Mutating a nanobody against a Post-SET domain-containing protein

The target is a Post-SET domain-containing protein from Actinomycetota, and the sequence used here may be one domain of it. The binding site is mostly helical, with alanine, leucine and valine side chains set among polar residues and several glutamates.

Target sequence: MGAREERLGANEALFREVNEHVAEVAEQFIAGESPMEFSCECGDGACVEKIAMTVDEYEAVRAKATQFAVVPGHEVPDIERVVERHPNYLVIEKQDPDAEEVARETDPRT

The binder is a nanobody (VHH) of 113 residues, numbered sequentially along the chain rather than by an antibody scheme.

Starting sequence: EVQLVESGGGVVQPGGSLRLSCVASRIIKRLNLMAWYRQTPGNQRDWLATINSFGLHVYADSVKGRFTVSRDNAKNTVYLQMNSLRPEDTALYYCRDPNRGYWGQGTLVTVSS

Predicted structure:
Amino acid sequence: MGAREERLGANEALFREVNEHVAEVAEQFIAGESPMEFSCECGDGACVEKIAMTVDEYEAVRAKATQFAVVPGHEVPDIERVVERHPNYLVIEKQDPDAEEVARETDPRT
Amino acid sequence: EVQLVESGGGVVQPGGSLRLSCVASRIIKRLNLMAWYRQTPGNQRDWLATINSFGLHVYADSVKGRFTVSRDNAKNTVYLQMNSLRPEDTALYYCRDPNRGYWGQGTLVTVSS
Repeated sequence: MGAREERLGANEALFREVNEHVAEVAEQFIAGESPMEFSCECGDGACVEKIAMTVDEYEAVRAKATQFAVVPGHEVPDIERVVERHPNYLVIEKQDPDAEEVARETDPRT
Repeated sequence: EVQLVESGGGVVQPGGSLRLSCVASRIIKRLNLMAWYRQTPGNQRDWLATINSFGLHVYADSVKGRFTVSRDNAKNTVYLQMNSLRPEDTALYYCRDPNRGYWGQGTLVTVSS
């Protein structure tokens, strides 16, 4: 396991876990069509960016353990690919074996 | 198997401080998230803070600025420093390994005026 992939994955997993809490609150009070502020799920621990997503959009990203939502320009092309482009966020998917392993091991939905 | 044991709870006056500890019985994996929750009777557990193995952490808005989470990986220990305590912080406090679903037994914090 590469140290870079571990650190990036650990930070992404933290932001994803924070977003699970956002989604849980939103499900209690807001229909799935109203946007909420989710954290950018990139591997940069200094990232403070927010992404406006509906709960339904967030749940679509969470359907796969290896997918994350990031601000445009926060993707890491050598270990992931962009699978969806939206005006305010990208959906990326891990493709590097070490990055996939971290994403699956830290999956909040297992 | 992994056991999580919280400690450091007690009775404290409003405005006081406590430091909670959570010790894992085995080495926490390098990728593990560790989280703090609290629960009052009749309510669901409330998330407070999460920290990853590299020390990156986030807080719930309700405790931001008052609580600080940290960890010492060499000791398999996560801490919650609680400052400026209020009566509404009275609760049973739990640590959790959310990736594996482990919970501790809880440590009681009572903030009494």

All structures and binding outcomes here are computational estimates, and none has been measured. Each design mutates the parent sequence, the best binder so far, and is ranked against it for predicted binding. Mutations are carried forward only when a design ranks higher.

Design 1. Asn52→Glu changes a CDR2 residue that lies against target Ala10 and Leu14 and hydrogen-bonds to Asn11 and the backbone of Ala10. The design ranks far lower, with no reliable model of the complex. Glutamate is longer, charged and unable to donate a hydrogen bond, so it probably cannot replace the amide so close to the helix.

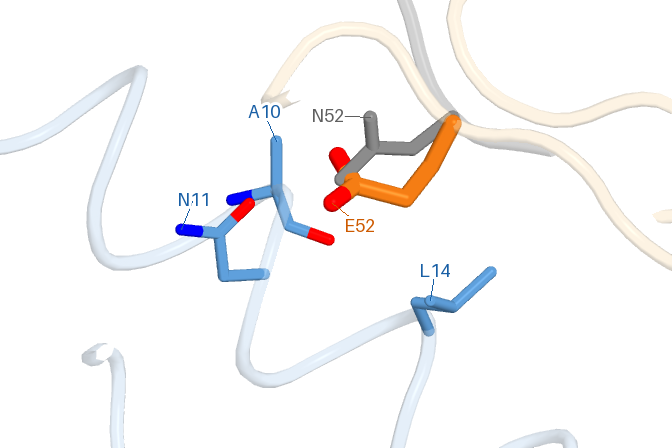
Asn52→Glu is laid onto the parent's pose beside Ala10, Asn11 and Leu14, with the old side chain gray, the new one orange and target residues blue. Here and below, any dashes link polar atoms that lie close in one sampled model; only those that persist from model to model count as bonds in the text.

Design 2. Asn52→Ser + Leu56→Tyr alters the same asparagine and a CDR2 leucine that nestles against target Asn11, Leu14, Phe15 and Gly45. This pair ranks far below the parent, and its placement is uncertain. Serine may be too short for the hydrogen bonds, or tyrosine too bulky for the leucine's space.

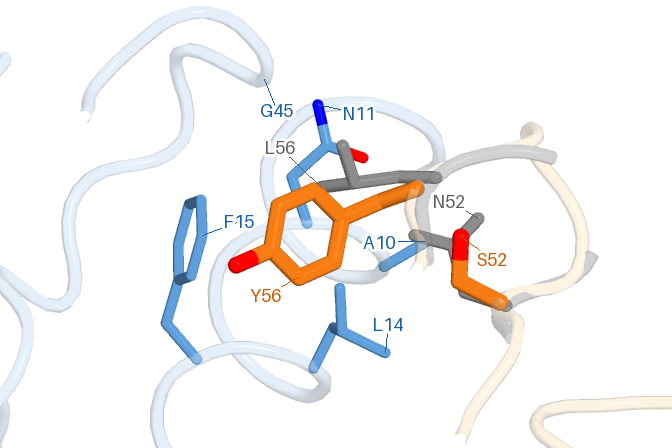
Asn52→Ser + Leu56→Tyr is overlaid on the parent's pose near target Ala10, Asn11, Leu14, Phe15 and Gly45.

Design 3. Asn52→Glu + Phe54→Asn replaces the hydrogen-bonding asparagine and a CDR2 ring resting on target Glu6, Arg7 and Ala10. It ranks far lower and yields no dependable binding mode. Glu52 has this effect alone, so little can be learned about the loss of the ring.

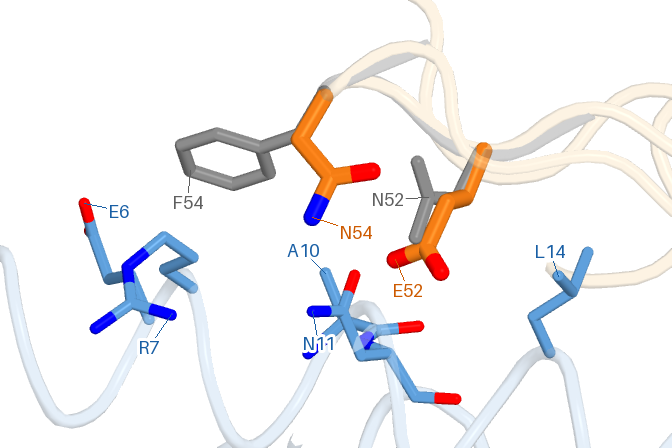
Asn52→Glu + Phe54→Asn is overlaid on the parent's pose near target Glu6, Arg7, Ala10, Asn11 and Leu14.

Design 4. Asn99→Pro acts on CDR3, where the asparagine hydrogen-bonds to the backbone of target Thr106. The result ranks far lower, without a convincing complex. Proline has no hydrogen-bond donor and restricts the backbone, so it may both remove the contact and reshape the loop.

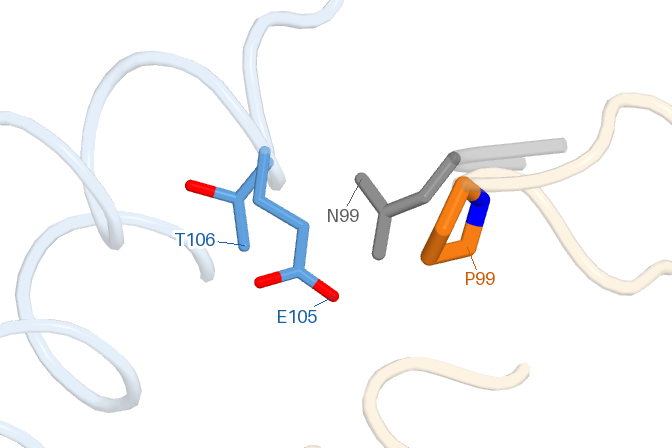
Asn99→Pro is overlaid on the parent's pose near target Glu105 and Thr106.

Design 5. Lys29→Pro + Pro98→Val changes a CDR1 lysine with no persistent target contact and a CDR3 proline that leans on target Glu17. The parent stays well ahead, as this design ranks far lower and cannot be placed reliably. Adding a proline to one loop and removing one from another could distort either.

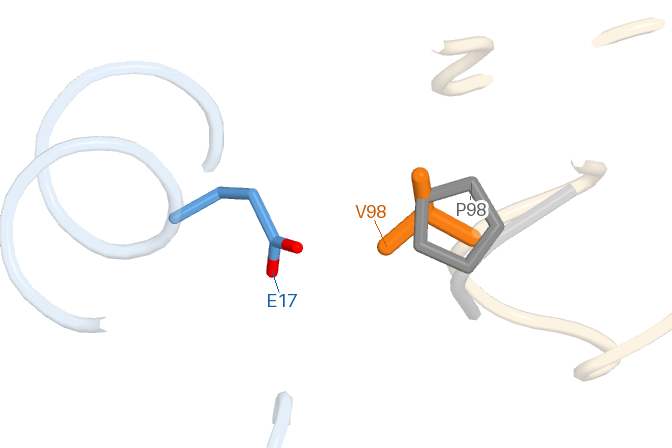
Pro98→Val is overlaid on the parent's pose beside target Glu17.

Design 6. Thr50→His replaces a small CDR2 side chain in contact with target Leu14. It ranks far lower, and no trustworthy pose emerges. The imidazole ring probably needs more room than the helix leaves here.

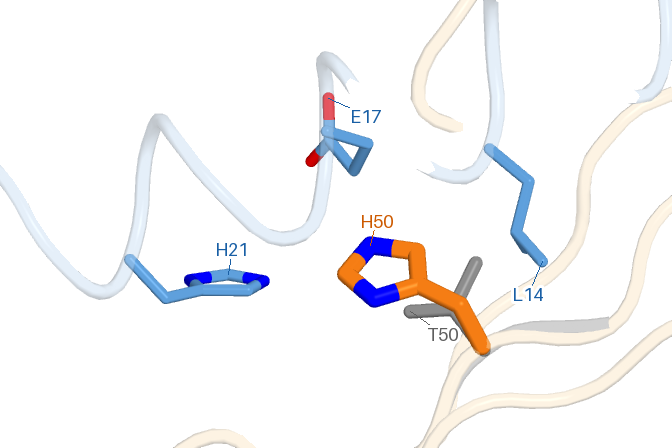
Thr50→His is overlaid on the parent's pose near target Leu14, Glu17 and His21.

Design 7. Leu56→Gly removes the side chain that meets target Asn11, Leu14, Phe15 and Gly45. The design ranks far below the parent and has no well-defined binding mode. Glycine leaves this largely nonpolar patch uncovered and may loosen CDR2, which suggests that the leucine is an anchor.

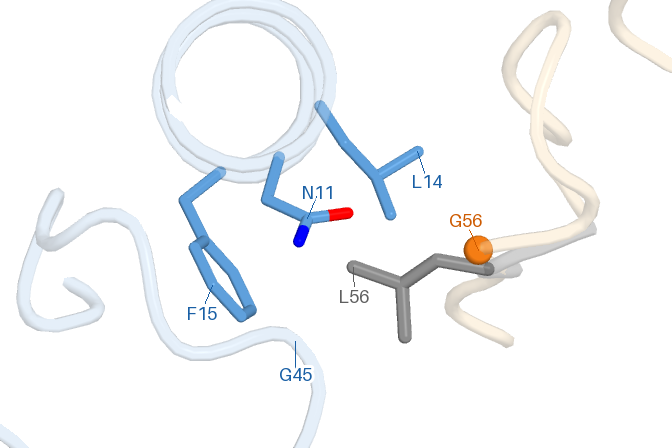
Leu56→Gly is shown with target Asn11, Leu14, Phe15 and Gly45.

Design 8. Leu31→Tyr changes a CDR1 residue that touches target Glu6 and Val102. This design ranks higher and becomes the parent sequence. Tyr31 lies against target Ala10, Val102, Glu105 and Thr106 and hydrogen-bonds to Glu101, while binder Arg30 gains packing against target Glu6. The ring likely helps by spanning helical stretches from both ends of the target chain, with its hydroxyl suited to the acidic surroundings.

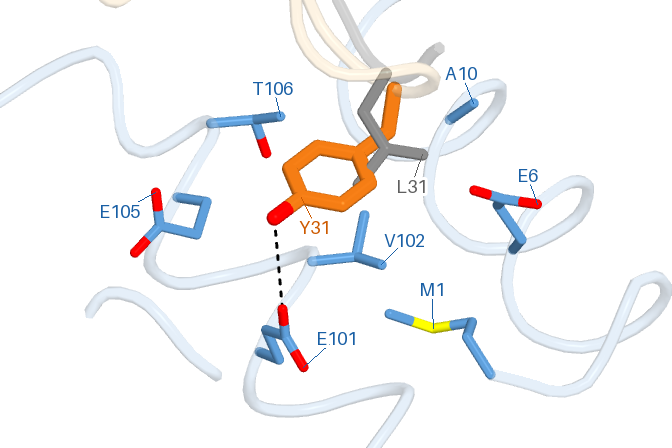
Leu31→Tyr is shown with target Met1, Glu6, Ala10, Glu101, Val102, Glu105 and Thr106.

Design 9. Leu33→Lys + His57→Val alters a CDR1 leucine covering target Ala13, Leu14 and Glu17, and a CDR2 histidine that only grazes Leu14. The pair ranks far lower, with no credible complex. Lysine might pair with Glu17, but a charge over Ala13 and Leu14 is plausibly costly. Val57 could also contribute.

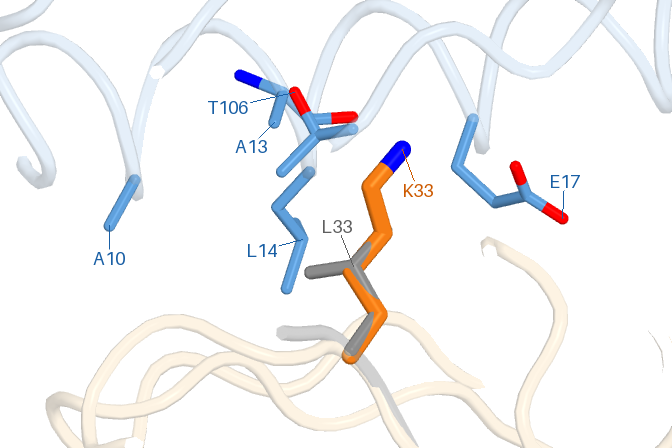
Leu33→Lys is overlaid on the parent's pose near target Ala13, Leu14 and Glu17.

Design 10. Phe54→Tyr + Asn99→Ser changes the ring on target Glu6, Arg7 and Ala10, and the asparagine that touches target Thr106 and bonds to its backbone. The design ranks higher, and both mutations enter the parent sequence. Tyr54 keeps the ring's contacts and adds a hydrogen bond to Glu6. Ser99 still touches Thr106 but lacks the backbone bond, and a salt bridge from binder Lys29 to target Glu105 disappears. The new hydroxyl at 54 is a plausible source of the gain, though the two effects are not separated.

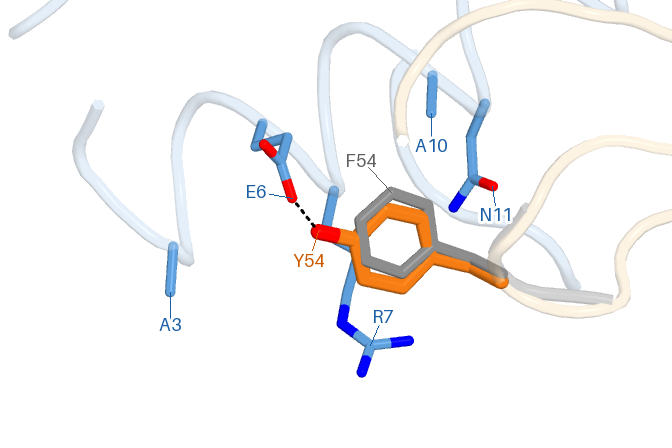
Phe54→Tyr is shown with target Ala3, Glu6, Arg7, Ala10 and Asn11.

Design 11. Tyr31→Arg replaces a ring that, in this parent, contacts target Met1, Glu6, Ala10, Val102, Glu105 and Thr106 and hydrogen-bonds to Glu101. Arginine ranks far lower. It forms a salt bridge with Glu105 and bonds to that residue's backbone, but the broad packing is gone. Binder Lys29 and Arg30 also lose their salt bridges to target Glu101 and Glu6, respectively. Even on an acidic surface, charge seems a poor substitute for the ring's fit.

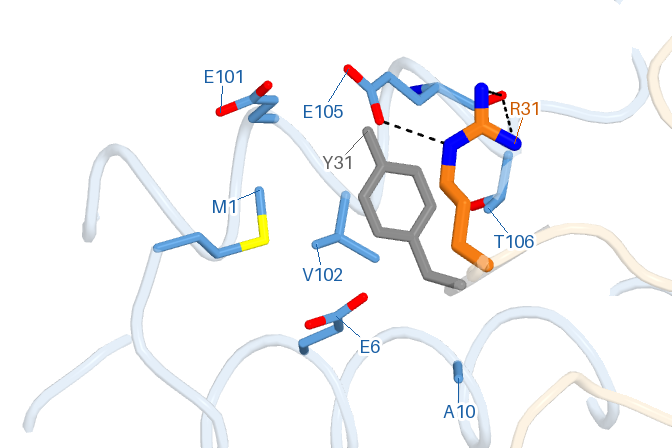
Tyr31→Arg is shown with target Met1, Glu6, Ala10, Glu101, Val102, Glu105 and Thr106.

Design 12. Ile28→Val + Val58→Ala shortens a CDR1 residue with no lasting target contact and a CDR2 residue resting on target Leu14 and Val18. The pair ranks higher and is carried forward. Val28 likewise makes no regular contact, and Ala58 only brushes Leu14 and Val18. These contacts do not explain the gain, which could come from either mutation.

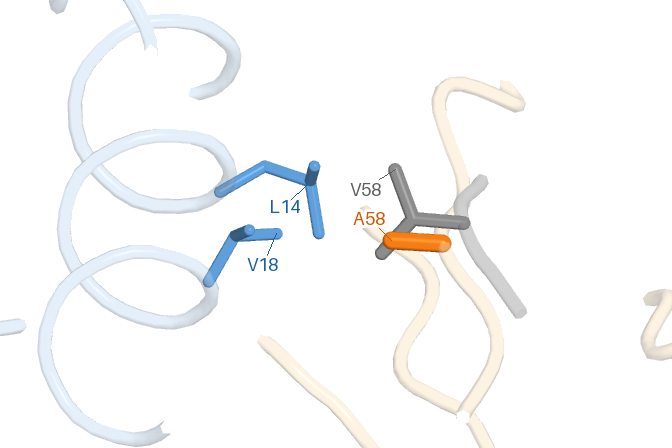
Val58→Ala is shown with target Leu14 and Val18.

Design 13. Tyr31→Leu + Tyr54→Phe restores the starting residues in place of the tyrosines that hydrogen-bond to target Glu101 and Glu6. The design ranks far lower. Phe54 keeps its packing, but Leu31 reaches only Glu6 and Val102, and both hydrogen bonds vanish. Binder Lys29 loses its salt bridge to target Glu101, and binder Ser99 and Arg100 lose the polar links they make to Glu105 in this parent. The tyrosines may therefore help seat neighboring residues.

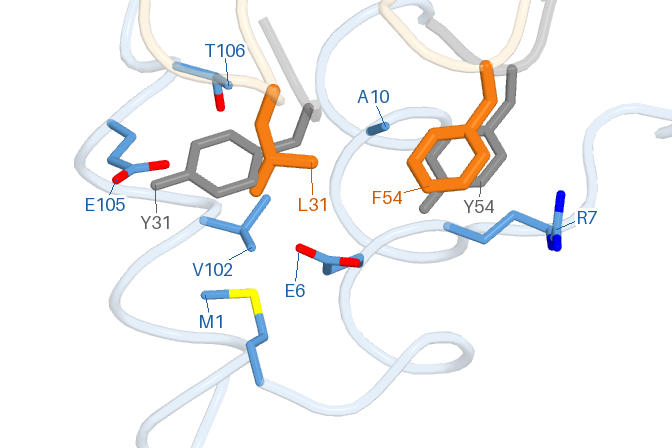
Tyr31→Leu + Tyr54→Phe is shown with target Met1, Glu6, Arg7, Ala10, Val102, Glu105 and Thr106.

Design 14. Asn52→Ser + Tyr54→Trp changes the asparagine bonded to target Ala10 and Asn11 and the tyrosine bonded to Glu6. It ranks far below the parent, and the complex cannot be modelled with confidence. Tryptophan may crowd the helix, but Ser52, shared with design 2, could account for the drop.

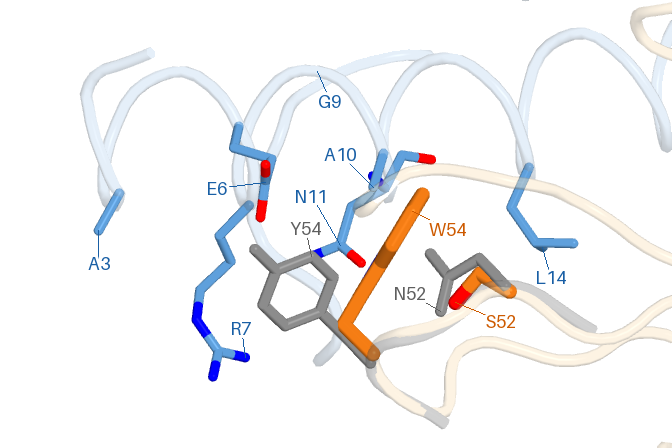
Asn52→Ser + Tyr54→Trp is overlaid on the parent's pose near target Glu6, Arg7, Ala10, Asn11 and Leu14.

Design 15. Tyr31→Arg + Thr50→Ile replaces the ring reaching from target Glu6 to Thr106 and the threonine against target Leu14. This combination ranks far lower and has no reliable pose. Arg31 alone is costly yet still gives a defined complex in design 11, hinting that the larger Ile50 adds strain, although the parents differ.

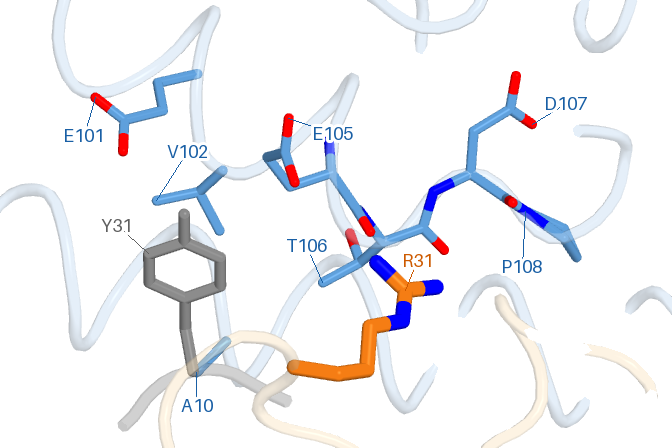
Tyr31→Arg is overlaid on the parent's pose near target Ala10, Glu101, Val102, Glu105 and Thr106.

Design 16. Tyr31→Leu + Ser99→Asn exchanges the tyrosine bonded to target Glu101 and the serine that touches Thr106 and bonds to the backbone of Glu105. The outcome is a far lower rank. Asn99 bonds to the Thr106 backbone instead, and Leu31 retreats to Glu6 and Val102. The salt bridges of binder Lys29 and Arg100 are lost, as is the packing of Arg30 on target Glu6. Design 8 suggests that losing Tyr31 explains at least part of the drop.

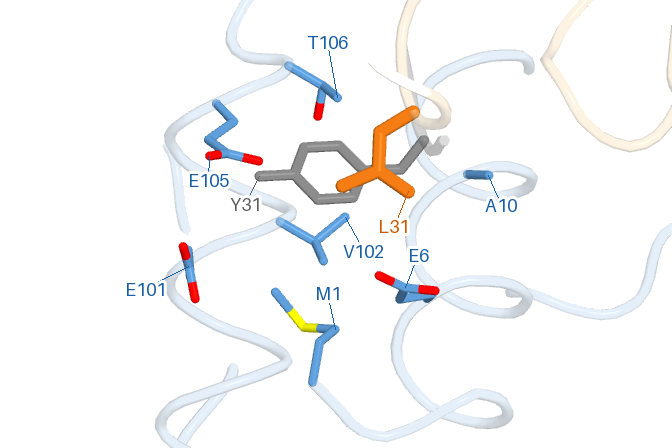
Tyr31→Leu is shown with target Met1, Glu6, Ala10, Glu101, Val102, Glu105 and Thr106.

Design 17. Leu33→Tyr + Tyr54→Phe alters the leucine over target Ala13, Leu14 and Glu17 and removes the hydroxyl bonded to target Glu6. The design ranks far lower. Tyr33 keeps Ala13 and Glu17 and reaches Thr106, bonding to its backbone, but leaves Leu14, which binder Asn52 now touches. Phe54 packs as before without the hydrogen bond, while binder Ser99 and Arg100 lose their links to target Glu105. The larger ring at 33 may displace CDR3, though the missing hydroxyl could matter too.

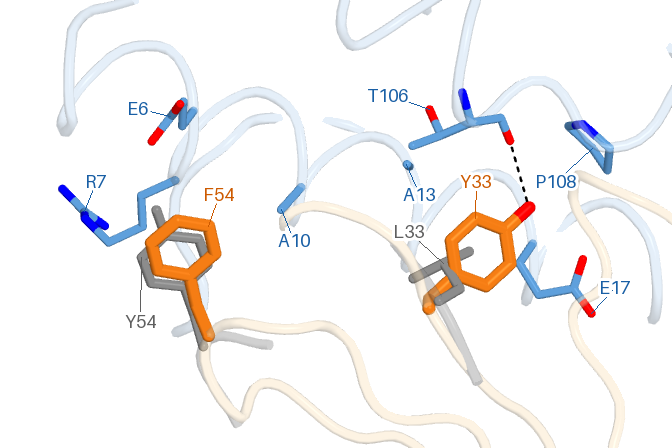
Leu33→Tyr + Tyr54→Phe is shown with target Glu6, Arg7, Ala10, Ala13, Glu17 and Thr106.

Design 18. Asn52→Lys + Ser99→Thr changes residues that hydrogen-bond to the target backbone at Ala10 and Glu105, respectively. Together they rank far lower, leaving the binding mode unresolved. Lysine is probably too long for the asparagine's place, and every substitution at 52 has accompanied a steep drop. The effect of Thr99 remains unknown.

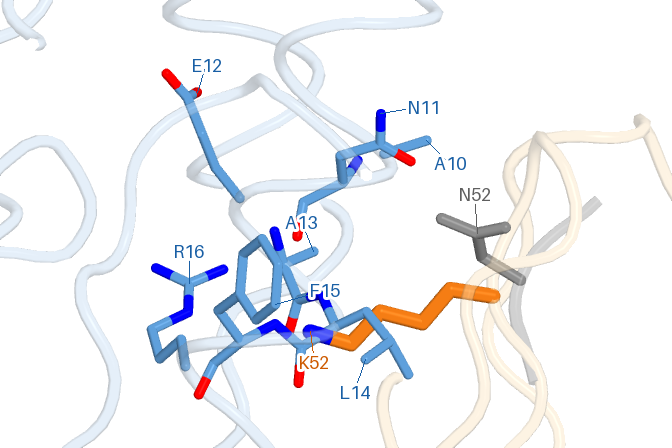
Asn52→Lys is overlaid on the parent's pose near target Ala10, Asn11, Ala13 and Leu14.

Design 19. Thr50→His is applied to the current parent, whose threonine still rests on target Leu14. As in design 6, it ranks far lower and gives no dependable complex. The intervening mutations, including nearby Ala58, apparently do not make room for the ring.

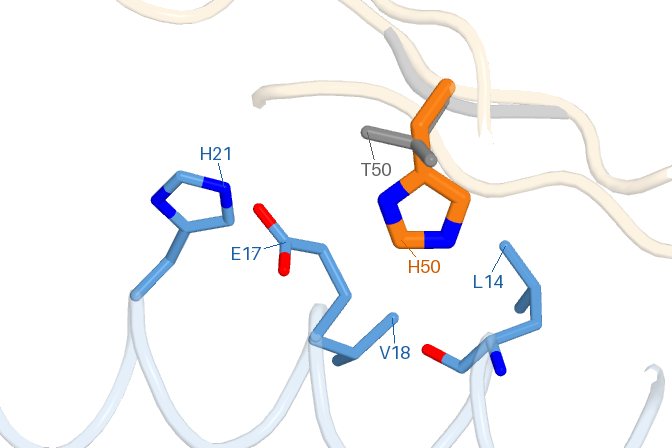
Thr50→His is overlaid on the parent's pose near target Leu14, Glu17, Val18 and His21.

The best sequence overall is design 12, which carries Ile28→Val + Leu31→Tyr + Phe54→Tyr + Val58→Ala + Asn99→Ser. It ranks far higher than the starting sequence, and its interface is predicted with confidence.

Final sequence: EVQLVESGGGVVQPGGSLRLSCVASRIVKRYNLMAWYRQTPGNQRDWLATINSYGLHAYADSVKGRFTVSRDNAKNTVYLQMNSLRPEDTALYYCRDPSRGYWGQGTLVTVSS

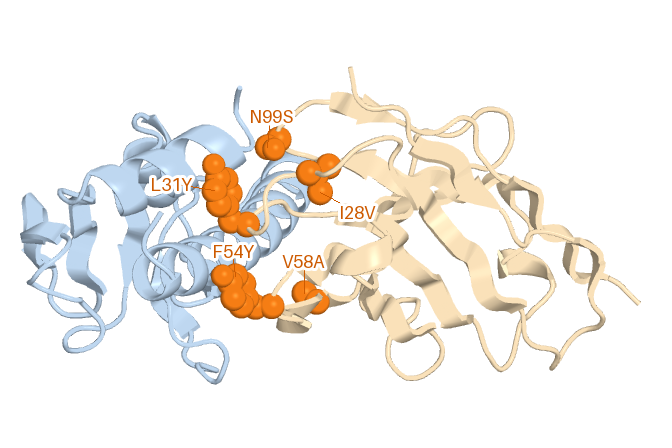
The whole final complex is shown with the target pale blue, the binder pale orange and the side chains that differ from the start as orange spheres.

For this target, the predictions favor compact side chains along the helix that bears Ala10 and Leu14. The binder's Asn52 supplies hydrogen bonds, Thr50 fits against Leu14, and Leu33 and Leu56 cover the nonpolar surface around it. Binder Pro98 meets target Glu17, and framework Trp47, which is never varied, meets His21. Alanine suffices at binder position 58.

Toward the acidic part of the site, the predictions favor rings tipped with a hydroxyl. The clearest case is binder Tyr31, which combines broad packing with a bond to target Glu101. Tyr54 does much the same at Glu6, although it is never tested alone. Around them, binder Lys29, Arg30 and Arg100 pair with target Glu101, Glu6 and Glu105, respectively, and the small, polar Ser99 bonds to the target backbone.

The changes predicted to hurt on their own are glutamate at binder position 52, histidine at 50, glycine at 56, proline at 99 and arginine at 31. Other replacements of Asn52, and lysine or tyrosine at 33, are also disfavored, though that evidence comes only from paired mutations.